The binder covered a mixed stretch of surface on bacterial General stress protein 14. A helix there set methionine, leucine and alanine among charged side chains, and the site ran on across a strand to neighbouring helices and loops.

Target sequence: MKKEEKTLVILVHPDIEKSVINKRWVEELQKYPDQYNIHNLYKAYPDEKLDIEREQMLIEAFDKIVFQFPFYWFSAPPLLKKWLDDVLVYGWAYGSKSGYKFAEKKVALAISVGIDEEEYSEAGIYSYTLKELTTPFELTFKYIKADYKPLYAYYGIERNASPEWIEKSIPTYIEFLEKM

Starting minibinder, 94 residues: NLSEKEIIELFLKELKEEYPEVVFSKRSKRWLTKLFMIFLDMFNDNLGEAGKSDEKIFNVALSIVYDFIDAVGPGNLDEFFAGRDEDEKKKKSN

Each step tried one swap in the working design, the best binder up to that point. All structures and binding effects here came from computation, and none was measured.

## Step 1: position 68

The first swap, p.Phe68Ala, removed a ring from the binder's third helix. The starting design had no reliable placement on the target, so the ring's partners were unknown. Computed binding went down. The variant could not be placed reliably either, leaving the loss unexplained.

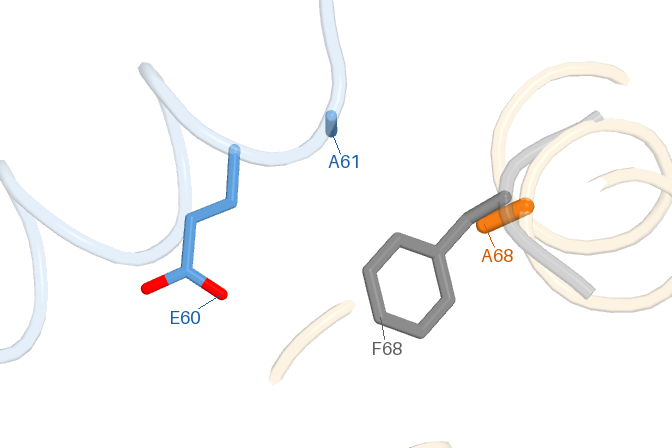
The p.Phe68Ala swap near target Glu60 and Ala61, with the old side chain gray, the new one orange and target residues blue. Only one of the repeated predictions is pictured each time, with dashes for its possible hydrogen bonds; the text goes by what most predictions agree on, which may be fewer bonds.

## Step 2: position 84

In the fourth helix, p.Arg84Asn shortened and neutralized an arginine whose contacts were equally uncertain. This variant was predicted to bind worse. With its pose also unsettled, no contact could account for the result.

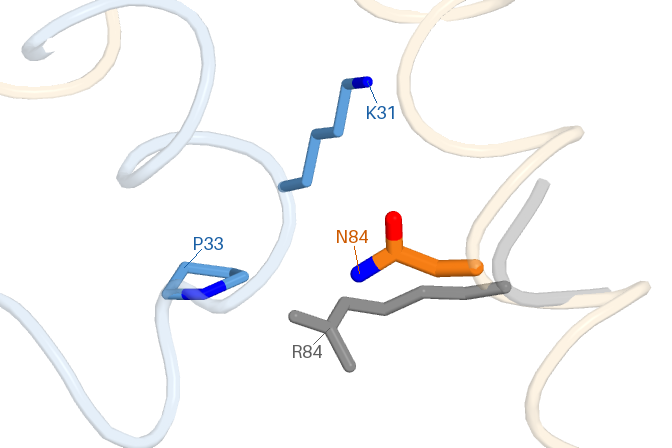
The p.Arg84Asn swap with target Lys31 and Pro33, the old binder laid onto the new pose.

## Step 3: position 88

Further along that helix, p.Glu88Trp put a large aromatic group in place of an acid with no assignable partner. Computed binding stayed about level. The pose remained uncertain, and the starting sequence continued as the working design.

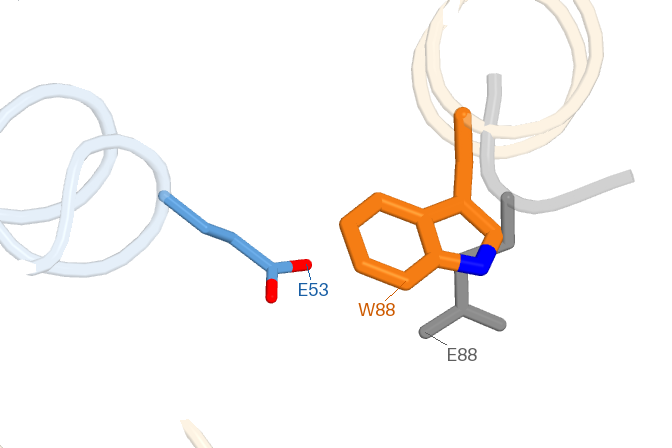
The p.Glu88Trp swap beside target Glu53.

## Step 4: position 52

With p.Lys52Tyr, a binder loop exchanged a lysine of unknown contacts for tyrosine. The predicted gain was large, and the swap was kept. Tyr52 hydrogen-bonded to the backbone of target Gln30 and lay against target Pro33. Aromatic rings often sit well on proline, but removing a positive charge near target Lys31 could also have explained the gain.

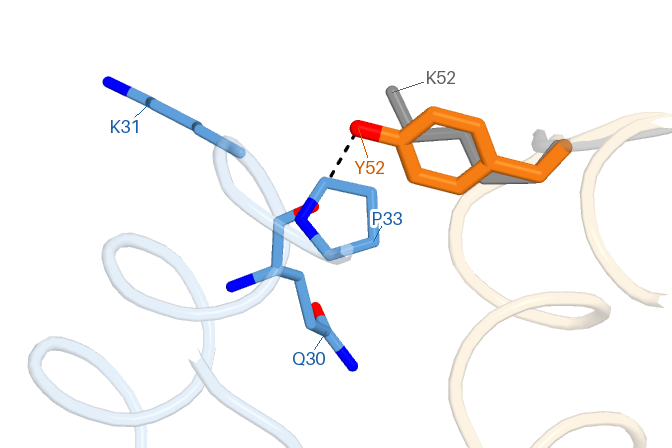
The p.Lys52Tyr swap with target Gln30, Lys31 and Pro33.

## Step 5: position 87

Next came p.Asp87Leu, at a fourth-helix aspartate that made no consistent contact with the target. Computed binding went up sharply, and this became the working design. Leu87 rested against target Trp92, while binder Phe80 met target Glu60 and binder Arg84 gained packing and a hydrogen bond with target Gln56. Replacing a charge with a hydrophobic, helix-friendly residue may have helped the whole helix settle.

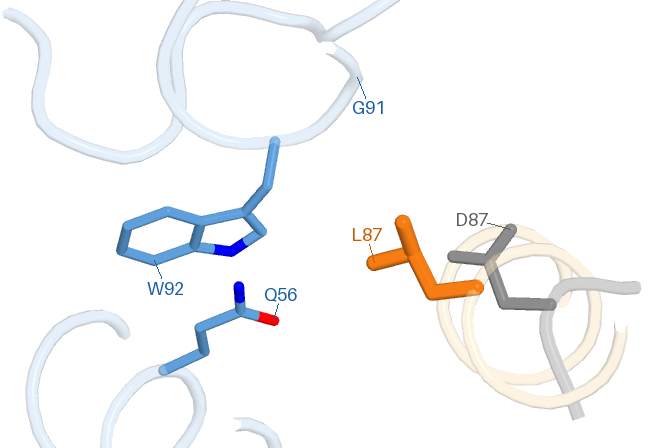
The p.Asp87Leu swap near target Gln56, Gly91 and Trp92.

## Step 6: position 84

The swap p.Arg84His altered a binder arginine that now lay along target Gln56 and Met57, hydrogen-bonded to Gln56 and formed a salt bridge with Glu60. The result was a predicted loss, so arginine stayed. Histidine touched and hydrogen-bonded to target Glu60 alone, and binder Lys34 came away from target Met57. The shorter, mostly neutral ring probably lacked the necessary reach and charge.

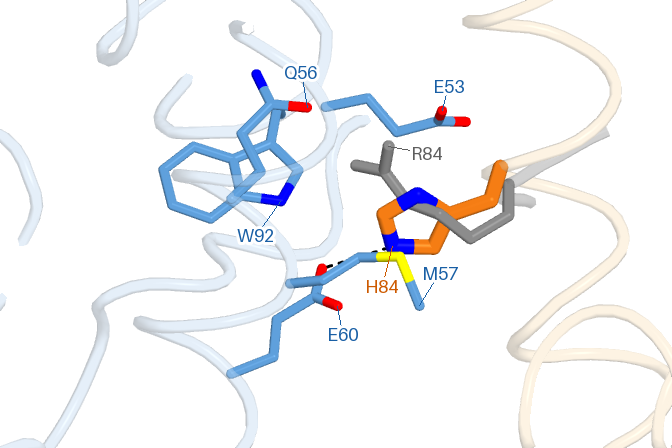
The p.Arg84His swap among target Glu53, Gln56, Met57, Glu60 and Trp92.

## Step 7: position 41

In the binder's second helix, p.Asp41Glu lengthened an acid that formed a salt bridge with target Arg54. The swap was predicted to be tolerated, with no advantage, and was not kept. Glutamate made the same bridge, presumably because the flexible arginine could accommodate either length.

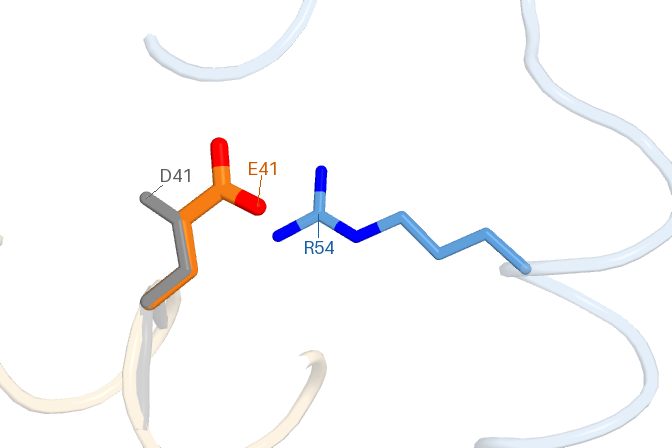
The p.Asp41Glu swap opposite target Arg54.

## Step 8: position 84

With p.Arg84Met, a long, uncharged side chain replaced the binder arginine that engaged target Gln56, Met57 and Glu60. Computed binding went down steeply, and the swap was discarded. Methionine only grazed target Met57 and Glu60, with neither the salt bridge nor the hydrogen bond. Length alone seemed insufficient, and histidine's remaining polar contact may explain its smaller loss.

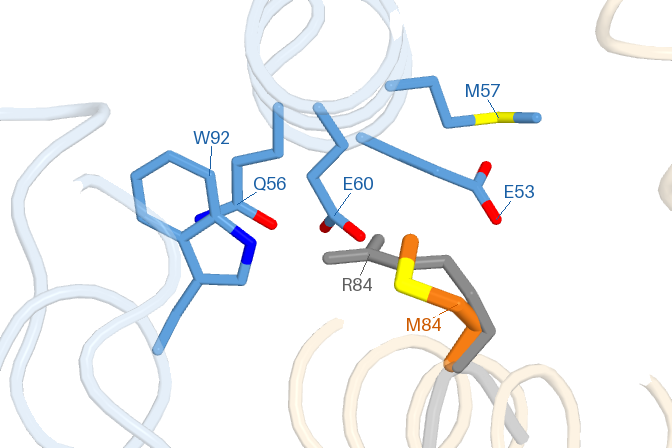
The p.Arg84Met swap among target Glu53, Gln56, Met57, Glu60 and Trp92.

## Step 9: position 38

The swap p.Ile38Val trimmed one carbon from a second-helix residue nestled against target Arg54, Met57 and Leu58. It was predicted to be damaging, and isoleucine remained. Valine still reached target Arg54 and Leu58 but missed Met57, and binder Arg84 lost its packing against target Gln56. The smaller side chain likely left this hydrophobic patch less well covered.

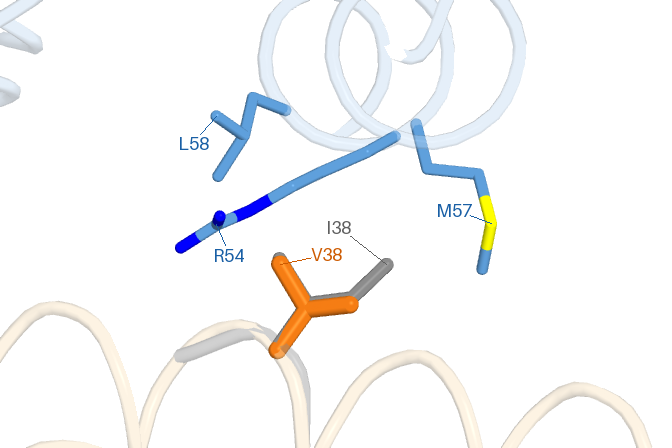
The p.Ile38Val swap with target Arg54, Met57 and Leu58.

## Step 10: position 39

Next door, p.Phe39Leu replaced a binder ring that touched target Leu58, Ala61 and Phe62. The variant was predicted to bind better and was carried forward. Leucine contacted only target Phe62, while target Ala61 gained binder Leu35 as a neighbour and lost binder Phe68. A less bulky residue may have let the helices fit together more comfortably, though the contacts alone did not establish that.

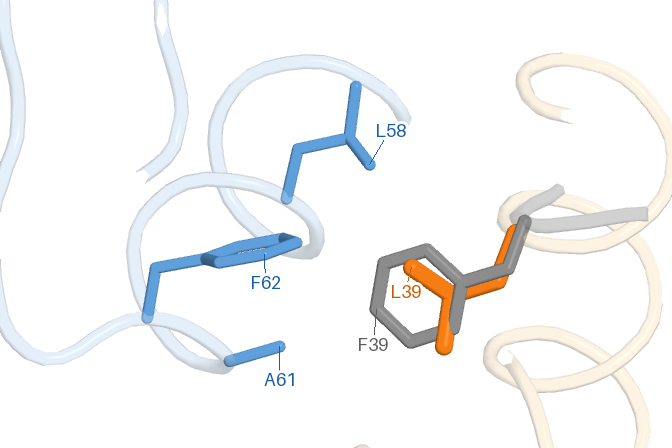
The p.Phe39Leu swap with target Leu58, Ala61 and Phe62.

## Step 11: position 43

One helical turn on, p.Phe43Val changed a binder phenylalanine that leaned against target Asn37. This was predicted to be advantageous and joined the working design. Valine hardly reached Asn37, but its neighbours rearranged. Binder Met42 met target Asn37, binder Asp45 took over from Glu49 in bridging to target Lys43, and binder Leu47 replaced Ala50 against target Gln30. Binder Leu35 left target Ala61. Removing the ring plausibly made room for a better seating of the helix.

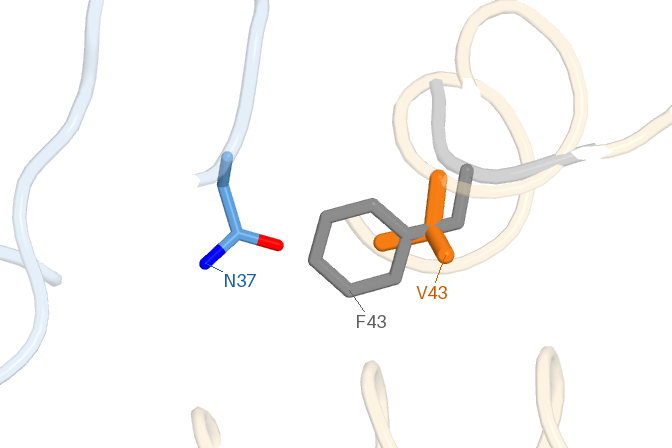
The p.Phe43Val swap beside target Asn37.

## Step 12: position 46

The swap p.Asn46Asp added a charge to a second-helix residue that touched target Ile38 and made backbone and side-chain hydrogen bonds to target Gln30. Computed binding hardly moved, so asparagine stayed. Aspartate preserved those contacts and added a hydrogen bond to the backbone of target Ile38, while binder Ile64 reached target Ala61. The cost of partly burying a charge may have offset these additions.

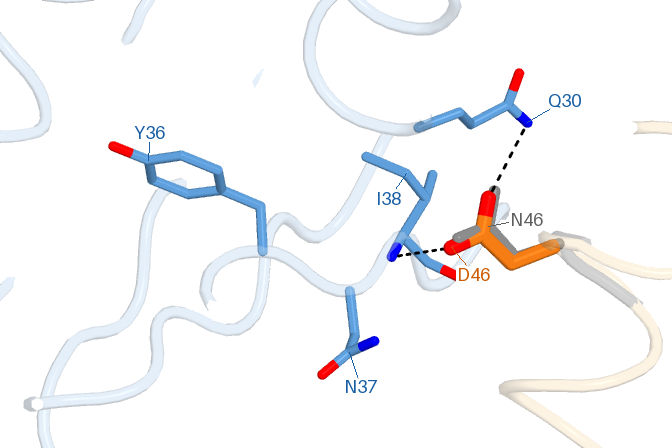
The p.Asn46Asp swap near target Gln30, Tyr36, Asn37 and Ile38.

## Step 13: position 38

With p.Ile38Tyr, a ring replaced the binder isoleucine lying against target Arg54, Met57 and Leu58. The variant was predicted to bind about as well and was set aside. Tyrosine touched target Glu53, Arg54 and Met57, hydrogen-bonding to Glu53. Binder Leu39 picked up target Leu58, and binder Lys34 lost target Met57. Unlike valine, tyrosine still covered that methionine, which may be why it was tolerated.

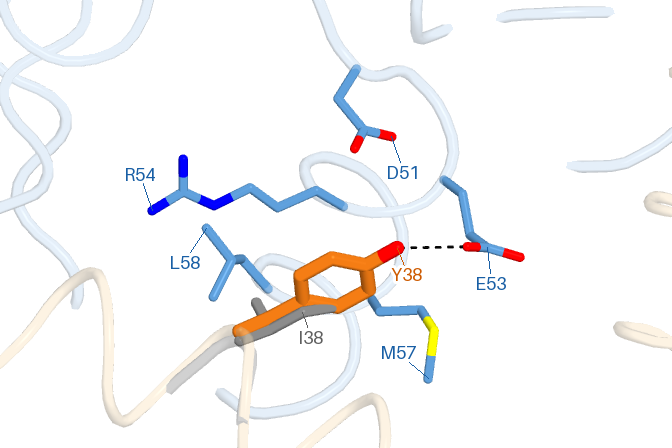
The p.Ile38Tyr swap among target Asp51, Glu53, Arg54, Met57 and Leu58.

## Step 14: position 46

The swap p.Asn46Ile put a hydrocarbon side chain where the binder's asparagine had hydrogen-bonded to target Gln30 and touched target Ile38. Neither a gain nor a loss was predicted, and the working design stood. Isoleucine lay against both residues without hydrogen bonds. Among several nearby shifts, binder Met42 traded target Asn37 for Phe62, and binder Glu49 regained its bridge to target Lys43. Packing and rearrangement apparently made up for the missing bonds.

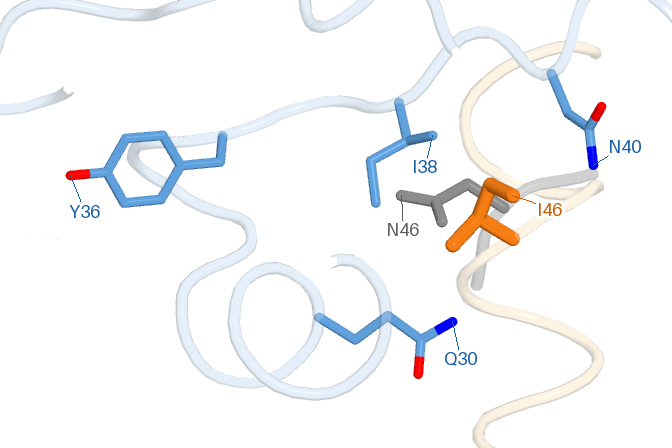
The p.Asn46Ile swap near target Gln30, Tyr36, Ile38 and Asn40.

## Step 15: position 45

In p.Asp45Asn, the second helix gave up an acid that held target Lys43 through packing, a salt bridge and a backbone hydrogen bond. Computed binding was essentially unchanged, and aspartate was retained. Asparagine kept only the backbone bond. Elsewhere, binder Met42 reached target Phe62 and binder Asp67 lost its packing with target Lys6. The bridge probably contributed little, as is common where water competes for charges.

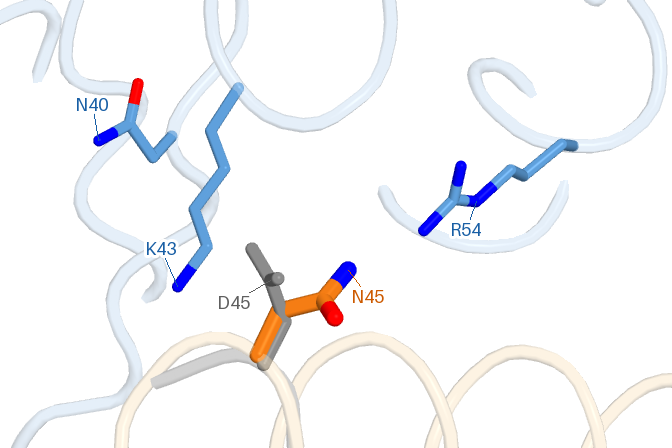
The p.Asp45Asn swap with target Asn40, Lys43 and Arg54.

## Step 16: position 52

Back in the binder loop, p.Tyr52Ile removed the tyrosine that touched target Pro33 and hydrogen-bonded to the backbone of target Gln30. The swap was predicted to be neutral and was not adopted. Isoleucine made no lasting contact with the target. This suggested that the gain in step 4 owed more to removing lysine, or that the swaps kept since then had made the tyrosine's contacts dispensable.

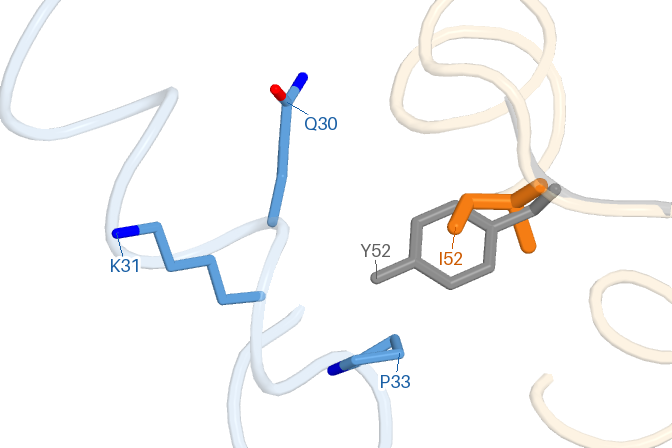
The p.Tyr52Ile swap with target Gln30, Lys31 and Pro33.

## Step 17: position 41

The swap p.Asp41Met replaced the binder acid paired with target Arg54 by an uncharged chain. Computed binding held roughly steady, leaving the working design as it was. Methionine merely brushed Arg54, and binder Asp45 also lost its bridge to target Lys43. Neither charge pair appeared to be essential.

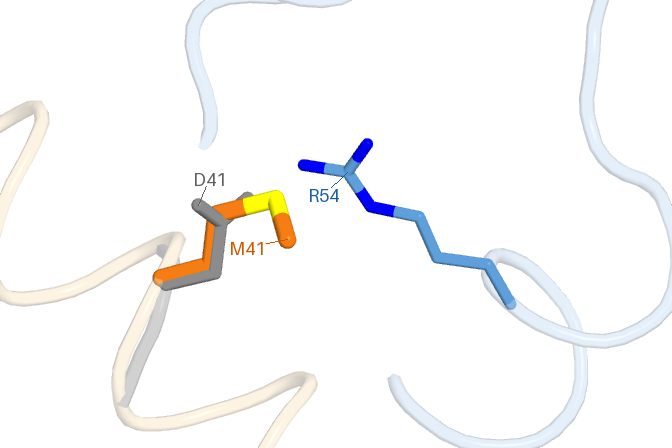
The p.Asp41Met swap opposite target Arg54.

## The design and its target

The best design of the series carried p.Phe39Leu/p.Phe43Val/p.Lys52Tyr/p.Asp87Leu. It was predicted to bind far better than the start, with a confidently modelled interface.

Its sequence: NLSEKEIIELFLKELKEEYPEVVFSKRSKRWLTKLFMILLDMVNDNLGEAGYSDEKIFNVALSIVYDFIDAVGPGNLDEFFAGRDELEKKKKSN

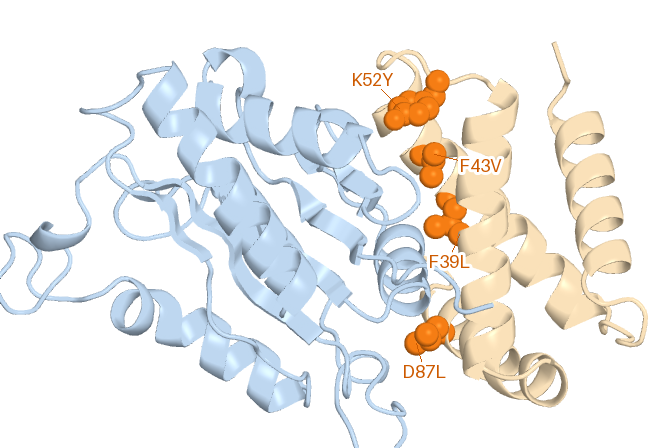
The whole final complex, with the target pale blue, the binder pale orange and side chains that differ from the start as orange spheres.

The binder's second helix carried much of the modelled interface. Its Trp31, Leu35, Ile38, Leu39 and Met42 together covered target Met57, Leu58, Phe62 and the adjoining strand. The third helix offered acids to target Lys3 and Lys6, although no swap tested those pairs, and the fourth brought Arg84 to target Gln56 and Glu60.

The largest predicted gains came from replacing charges at binder positions 52 and 87 with uncharged, largely hydrophobic residues. Their direct contacts may have been secondary, since isoleucine served at 52 and Leu87 was no longer among the final interface contacts. Binder positions 41, 45 and 46 accepted every swap tried.

The predictions favored a binder with arginine at 84 for reach, charge and hydrogen bonding, a side chain at 38 large enough to cover target Met57, and modest aliphatic residues at 39 and 43. They argued against phenylalanine at those two sites, lysine at 52, aspartate at 87, valine at 38, shorter or neutral residues at 84 and, on the evidence of an uncertain pose, alanine at 68.